# Replacing nanobody residues against a Copia-like domain protein

The starting design is a 113-residue nanobody (VHH) that sits against a largely helical surface of its target, a retrotransposon Copia-like N-terminal domain-containing protein from Cannabaceae.

Target sequence: MSSSVSDPQAPAMAPATQAPPVSTPVAGSWNPFSNSLSSSLTVKLDRVNFLSWKSQVVPTVIGHDLDEILFTGVPPPKTLLNGNSNPEYLQWRRKDQLLLSWLRSSMSESVLASVANYDSSFSVWRALEQKCSILFPNQ

Starting nanobody: DVQLVESGGGLVQPGGSLRLSCAASESTFSKEFMAWYRQGPGEQRELVAVISSRGVTNYADSVKGRFTISRDNAKNMVYLLMSNLRPEDTAVYYCNRASGGPWGQGTQVTVSS

Here is the predicted structure of the unmutated complex.
Amino acid sequence: MSSSVSDPQAPAMAPATQAPPVSTPVAGSWNPFSNSLSSSLTVKLDRVNFLSWKSQVVPTVIGHDLDEILFTGVPPPKTLLNGNSNPEYLQWRRKDQLLLSWLRSSMSESVLASVANYDSSFSVWRALEQKCSILFPNQ
Amino acid sequence: DVQLVESGGGLVQPGGSLRLSCAASESTFSKEFMAWYRQGPGEQRELVAVISSRGVTNYADSVKGRFTISRDNAKNMVYLLMSNLRPEDTAVYYCNRASGGPWGQGTQVTVSS
């Protein structure tokens, strides 16, 4: 048996006993929605104003670089190639949940009830577009 | 004033393939997120596939692994390659910007044995 390097093959973090620590969520400074989203919406979404609501939501989402989250819903990988948690995924997830919270706050109670079971911005957005397409089928 | 023209639909047997095309008239097409939707008889229009300006794609669960969205920004074209087609894929297919806009007439796909 050839002598393996004495740290053979892998520098062990404390071996097999711990995952790397999870970073604490960044709060406050990471919430870009507290002011500009509130000021960019004048109506809550109901069954008759989807186009007006969308016309205010979409530019705001694009302006905050959230359009890929909202329109595609594809996160970065959850883990890095080395098996550790991917910090880019954690940031993506936080942004998605903040966007989701903002979208929910912009809905009337009846609309919110109809999409309450969706847990991502993309899935809520897709559901809203489908539910509202009957009202404006050939726009 | 963006115009979107869908084409490439037709009648196909189950298991067959079709490629749909969407031609856009605007030079700003390369900045747009584009999507394919479909609407069966008496059904609501549903998202089938989306592609970002940077080429990131996502699909409805019902078509994952069978459909592929792609774009050619030099030609202002979006495509939907549909493989292993099933009768439940029968619908009028539309393309649009993911951000919204007027709908074209669509292109009919009929999957029938």

All structures here are computed, and every effect on binding is a prediction rather than a measurement. Numbering runs sequentially along each chain, without an antibody scheme.

All three complementarity-determining regions (CDRs) meet the target. Phe33 of CDR1 lies against target Asp67, Glu68, Phe71 and Thr72, while Ala98 and Ser99 of CDR3 also rest on Phe71. In CDR2, Arg54 forms a salt bridge with target Glu68, and Val50, Val56 and Asn58 together cover target Glu68, Thr72 and Val74. Framework residues Gln44, Arg45, Leu47 and Trp103 engage the target's C-terminal helix and tail.

Each variant is made from and compared with the best design so far, called the parent.

## 1. Alanine 98 to leucine

Ala98 in CDR3 rests its methyl group on target Phe71. Replacing it with leucine is expected to reduce affinity sharply. The variant cannot be placed reliably on the target, so its contacts are unknown. One possibility is that the space beside the aromatic ring is too tight for a larger, branched side chain.

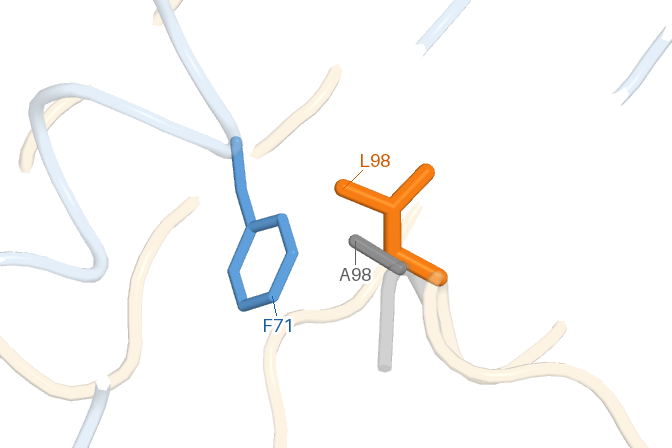
Alanine 98 to leucine beside target Phe71, with the old side chain in gray, the new one in orange and the target in blue. Only one of the repeated predictions is pictured each time, with dashes for its possible hydrogen bonds; the discussion ignores those that don't recur across predictions.

## 2. Serine 52 to glycine

Ser52 in CDR2 only grazes target Glu68 and Thr72. Removing its side chain is expected to reduce affinity. Gly52 keeps a faint contact with Thr72 alone. The serine hydroxyl may be a useful polar partner for Glu68, or glycine may make the loop too flexible.

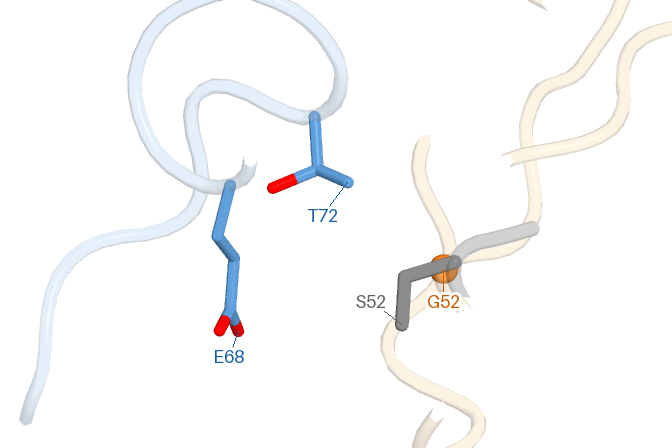
Serine 52 to glycine, with target Glu68 and Thr72.

## 3. Glycine 101 to tyrosine

Gly101 in CDR3 lies just within reach of target Gln139. Tyrosine here is expected to reduce affinity greatly, and the modeled complex has no dependable arrangement. Glycine can adopt backbone angles that other residues find costly, so the replacement may distort the loop as well as crowd it.

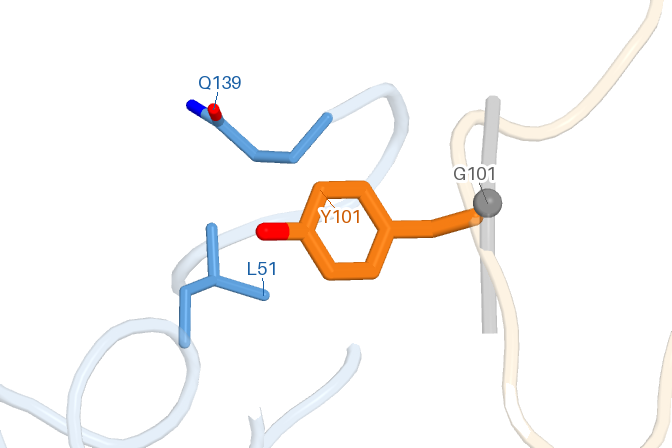
Glycine 101 to tyrosine, with target Leu51 and Gln139.

## 4. Threonine 57 to isoleucine

Thr57 in CDR2 brushes target Val74. The change to isoleucine is expected to enhance affinity, and this variant becomes the parent.

Ile57 makes the same marginal contact, but hydrogen bonds appear elsewhere, from binder Ser52 to target Glu68 and from binder Trp103 to the backbone of target Gln139. Isoleucine keeps threonine's branching next to the backbone while giving up the hydroxyl. The benefit is probably indirect, perhaps a small adjustment in how the nanobody sits.

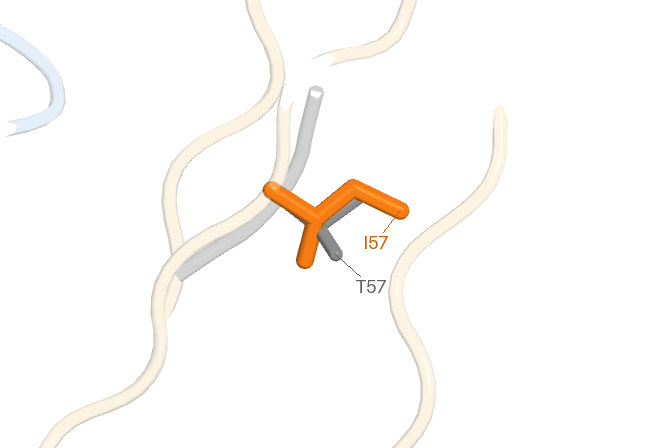
Threonine 57 to isoleucine, with the old binder laid onto the new pose and no target residue close enough to draw.

## 5. Threonine 28 to glycine

Thr28 in CDR1 has no consistent contact with the target. With glycine in its place, affinity is expected to stay about the same, and the parent is retained. Gly28 also stays clear of the interface, which suggests that this side chain matters little to binding.

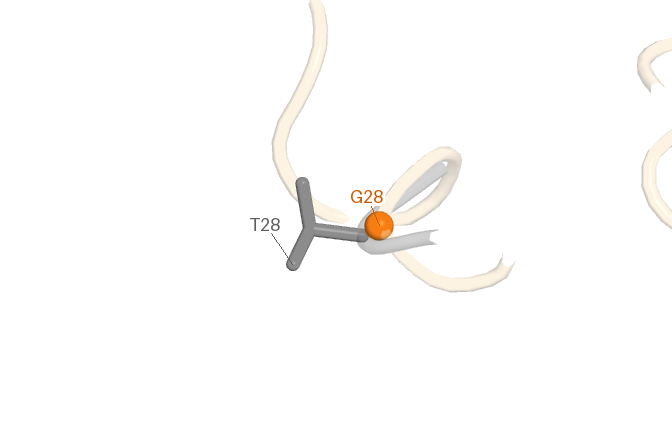
Threonine 28 to glycine, with no target residue near enough to show.

## 6. Serine 99 to tyrosine

Ser99 in CDR3 leans on target Phe71. Tyrosine is expected to leave affinity essentially unchanged, so it is not carried forward. Tyr99 keeps the Phe71 contact, reaches target Val58 and forms a hydrogen bond through its own backbone to target Lys54. There seems to be room for a ring, although the cost of ordering it may cancel the added interactions.

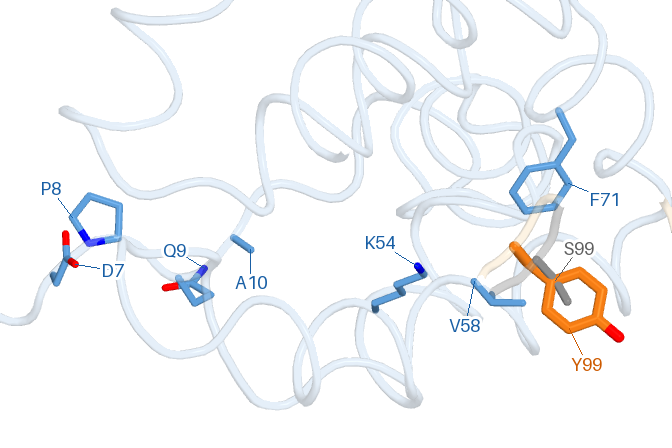
Serine 99 to tyrosine, with target residues including Lys54, Val58 and Phe71.

## 7. Glycine 100 to tyrosine

Gly100 in CDR3 makes glancing contact with target Lys54. Introducing tyrosine is expected to reduce affinity substantially. The ring does no more than graze Lys54. Binder Ser99 gains contact with target Val58, but packing is lost between binder Val50 and target Thr72, and between binder Trp103 and target Gln139. These scattered changes suggest that the replacement shifts the wider interface.

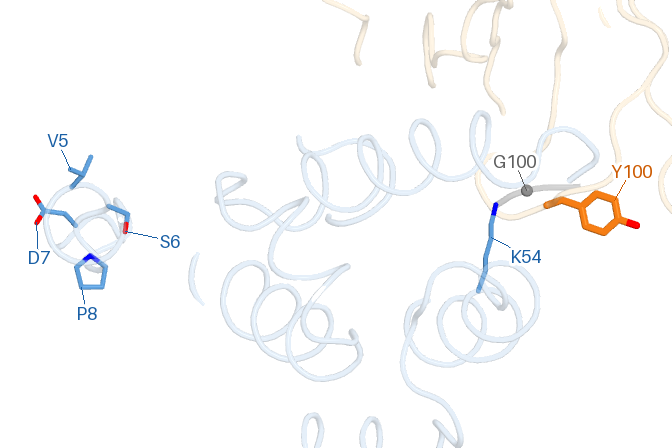
Glycine 100 to tyrosine, with target Val5 through Pro8 and Lys54.

## 8. Asparagine 58 to tyrosine

Asn58 in CDR2 hydrogen-bonds to the backbone of target Thr72 and lies against Val74. The tyrosine variant is expected to reduce affinity.

Tyr58 touches target Thr72 and Phe122 and hydrogen-bonds to Arg126, giving up asparagine's backbone bond and Val74 contact. As in the previous variant, binder Ser99 reaches target Val58, while binder Val50 and Trp103 lose their packing against Thr72 and Gln139, respectively. The short amide probably holds CDR2 at a more suitable distance than the long aromatic side chain does.

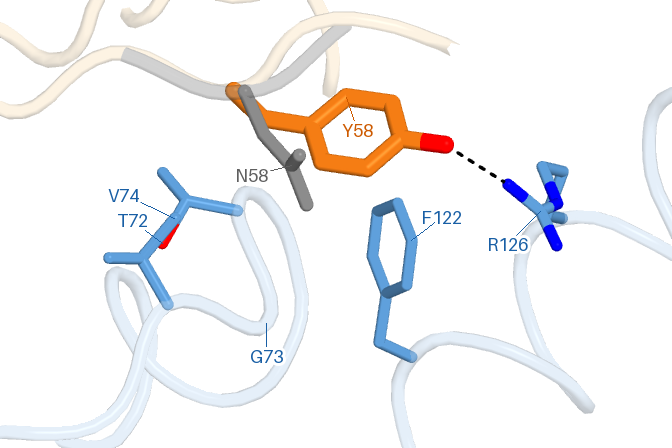
Asparagine 58 to tyrosine, with target Thr72 through Val74, Phe122 and Arg126.

## 9. Glycine 100 to isoleucine

Isoleucine replaces Gly100, which skims target Lys54 in the parent. This is expected to reduce affinity by a wide margin. Ile100 settles against target Val58, and binder Tyr37 gains packing and a hydrogen bond with target Glu129. Binder Ser99 forms a backbone hydrogen bond to target Lys54 but leaves Phe71. The new contacts apparently cannot repay the cost of rearranging CDR3.

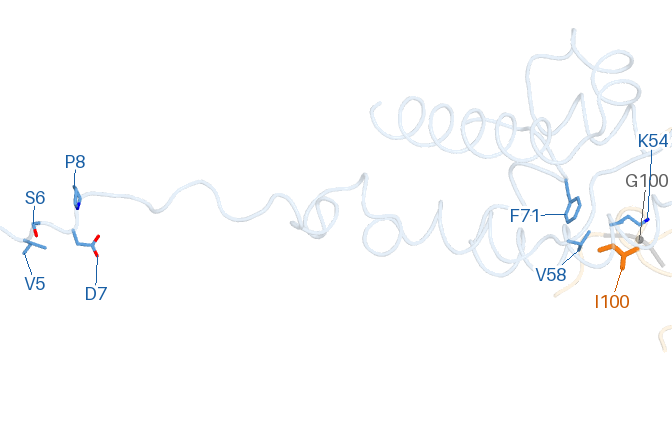
Glycine 100 to isoleucine, with target residues including Lys54, Val58 and Phe71.

## 10. Glycine 100 to serine

Here Gly100, with its light touch on target Lys54, becomes serine. The replacement is expected to reduce affinity strongly, even though Ser100 both lies against Lys54 and hydrogen-bonds to it. Those contacts do not explain the loss. Since aromatic, branched and small polar residues all fare poorly, the loop probably depends on glycine's backbone freedom.

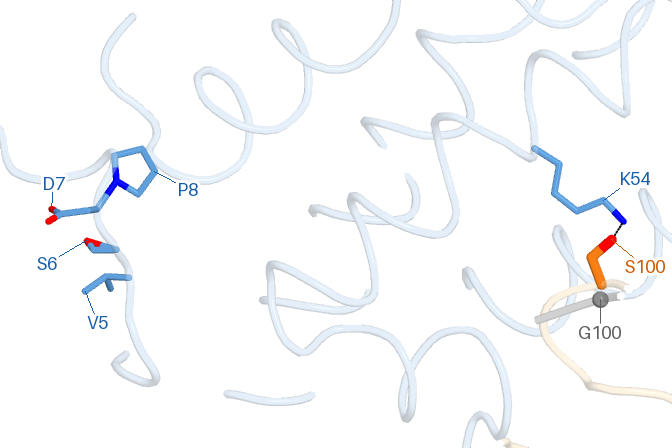
Glycine 100 to serine, with target Val5 through Pro8 and Lys54.

## 11. Valine 56 to alanine

In the parent, Val56 of CDR2 nestles among target Glu68, Thr72 and Val74. Trimming it to alanine is expected to reduce affinity markedly. Ala56 retains only a faint contact with Glu68. Valine's methyl groups likely fill a hollow lined by the nonpolar parts of these residues, which alanine is too short to reach.

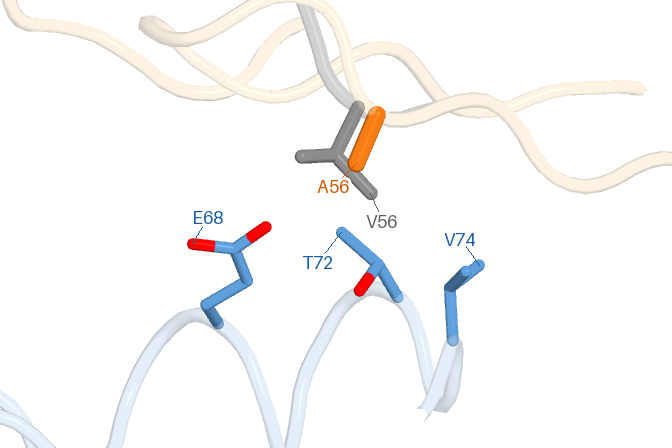
Valine 56 to alanine, with target Glu68, Thr72 and Val74.

## 12. Phenylalanine 33 to lysine

Phe33 in CDR1 spreads across target Asp67, Glu68, Phe71 and Thr72. Lysine at this position is expected to reduce affinity severely. No trustworthy pose emerges, so any explanation is tentative. Despite the acidic neighbors, stripping water from a charged amine beside Phe71 may cost more than a salt bridge could return.

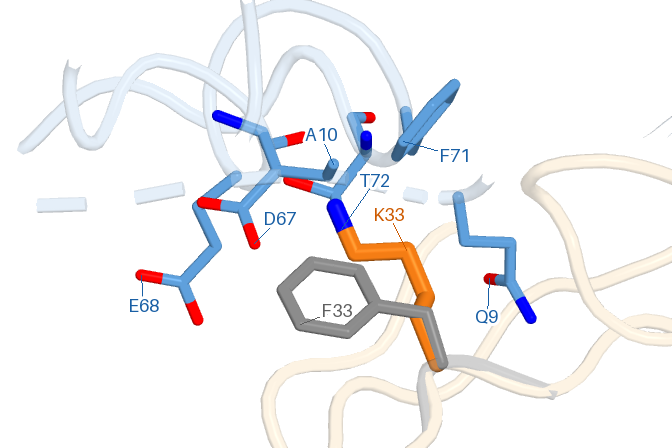
Phenylalanine 33 to lysine, with the variant laid onto the parent's pose near target Asp67, Glu68, Phe71 and Thr72.

## 13. Glycine 101 to lysine

Gly101, in marginal contact with target Gln139, now becomes lysine. This is expected to reduce affinity greatly. Lys101 merely brushes target Leu51, while binder Tyr37 gains a hydrogen bond to target Glu129. Taken with the tyrosine result, this suggests a constraint on space or backbone shape at position 101.

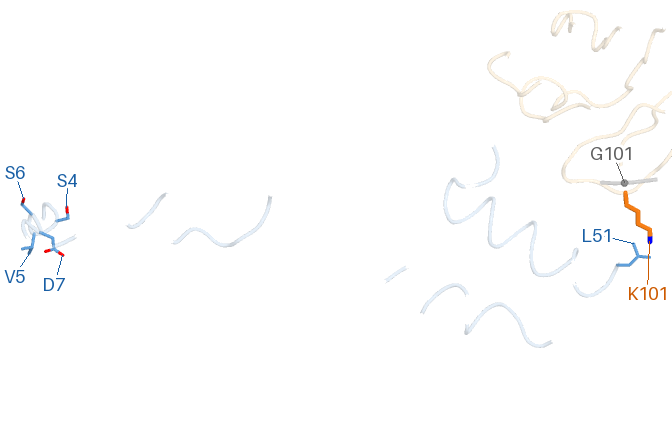
Glycine 101 to lysine, with target Ser4 through Asp7 and Leu51.

## 14. Arginine 97 to histidine

Arg97, at the base of CDR3, makes no lasting contact with the target. Exchanging it for histidine is expected to reduce affinity steeply. His97 finds no target partner either, and binder Trp103 loses its packing against target Gln139. Arginine may support the shape of CDR3 from within the nanobody.

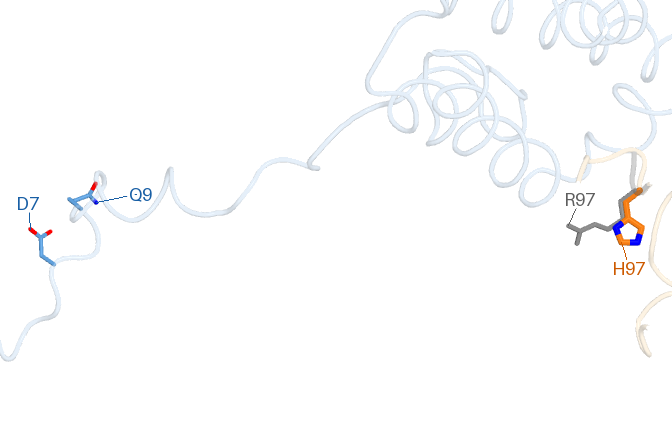
Arginine 97 to histidine, with target Asp7 and Gln9.

## 15. Phenylalanine 33 to asparagine

Asparagine replaces the Phe33 ring that covers target Asp67, Glu68, Phe71 and Thr72. Affinity is expected to hold roughly steady, and the parent stays. Asn33 trades the broad packing for a hydrogen bond to Asp67. The ring therefore appears dispensable, at least when a smaller, neutral side chain offers a polar interaction instead.

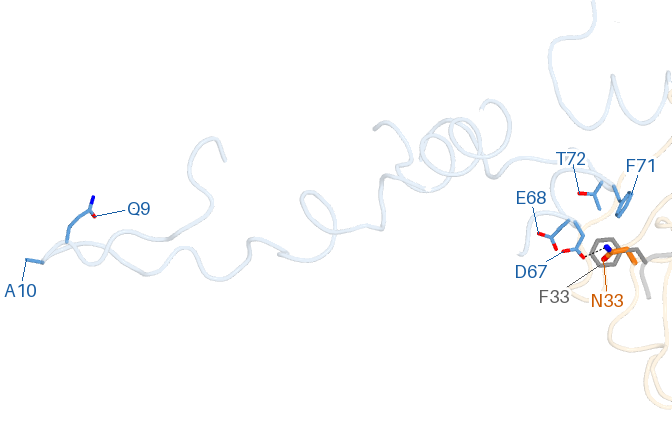
Phenylalanine 33 to asparagine, with target residues including Asp67, Glu68, Phe71 and Thr72.

## 16. Glutamate 32 to arginine

Glu32 in CDR1 has no regular partner on the target. Reversing its charge with arginine is expected to reduce affinity sharply. Arg32 has no regular partner either, so contacts leave the result unexplained. A change in local electrostatics or in CDR1 conformation is possible.

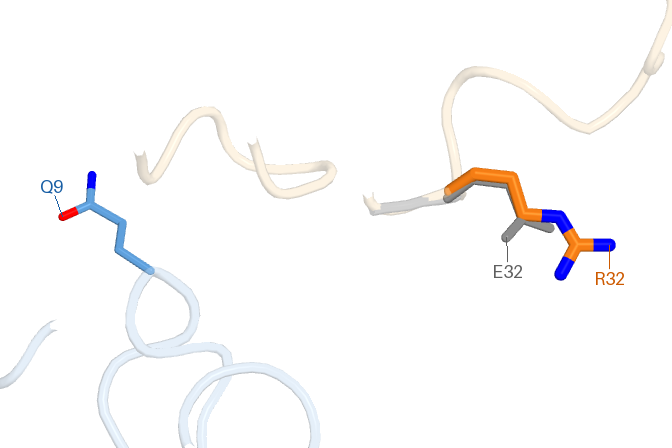
Glutamate 32 to arginine, with target Gln9.

## 17. Phenylalanine 33 to valine

Phe33, lying against target Asp67, Glu68, Phe71 and Thr72, becomes valine. This replacement is expected to enhance affinity and is carried forward.

Val33 touches only target Phe71, and binder Gln44 loses its contact with target Gln130. A compact nonpolar group may preserve the useful packing on Phe71 without crowding the acidic residues nearby. That reading also fits the tolerance of small, neutral asparagine and the poor showing of long, charged lysine.

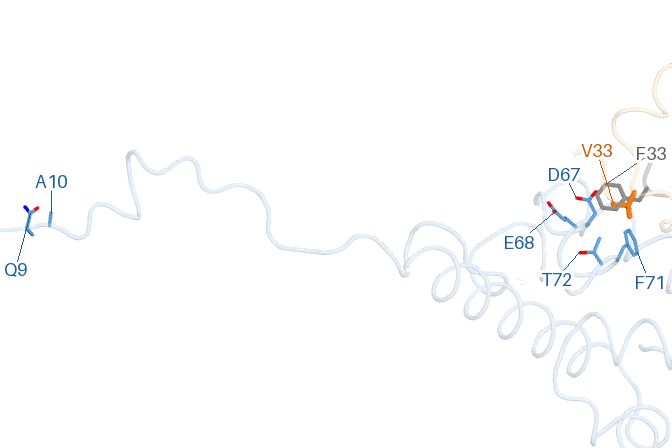
Phenylalanine 33 to valine, with target residues including Asp67, Glu68, Phe71 and Thr72.

## The final design and what the target favors

The best design combines threonine 57 to isoleucine with phenylalanine 33 to valine. Together they are expected to enhance affinity greatly over the start, and the interface is modeled with confidence.

Final nanobody: DVQLVESGGGLVQPGGSLRLSCAASESTFSKEVMAWYRQGPGEQRELVAVISSRGVINYADSVKGRFTISRDNAKNMVYLLMSNLRPEDTAVYYCNRASGGPWGQGTQVTVSS

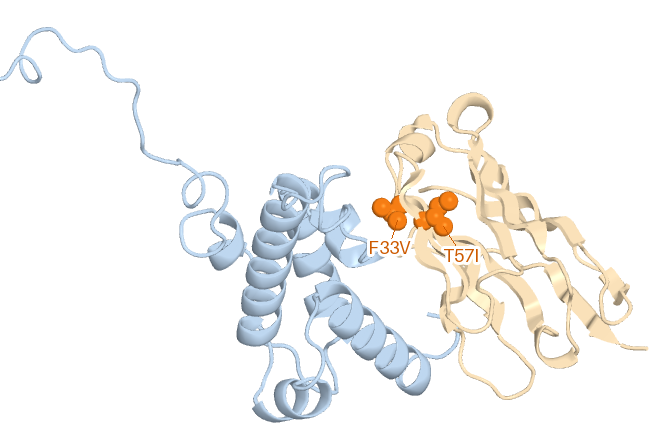
The whole final complex, with the target in pale blue, the binder in pale orange and the replaced side chains, Val33 and Ile57, as orange spheres.

The predictions favor a close fit around target Glu68, Phe71, Thr72 and Val74. Target Phe71 is best served by compact nonpolar side chains, Val33 and Ala98, with either serine or tyrosine tolerated at binder position 99. Target Glu68 takes a hydrogen bond from binder Ser52 and a salt bridge from Arg54. Along target Thr72 and Val74, the favored binder has valine's bulk at 56 and a short, backbone-binding amide at 58, with Ile57 apparently helping indirectly. Binder Gln44, Leu47, Val50 and Trp103 complete the interface, although their preferences, like that of Arg54, remain untested.

The predictions disfavor lysine at binder position 33, bulkier residues at 58 and 98, and smaller ones at 52 and 56. They also favor keeping Glu32, Arg97, Gly100 and Gly101, even though these touch the target little or not at all. Extra contacts appear to be a poor trade when they disturb the CDR3 glycines or the fit of CDR2.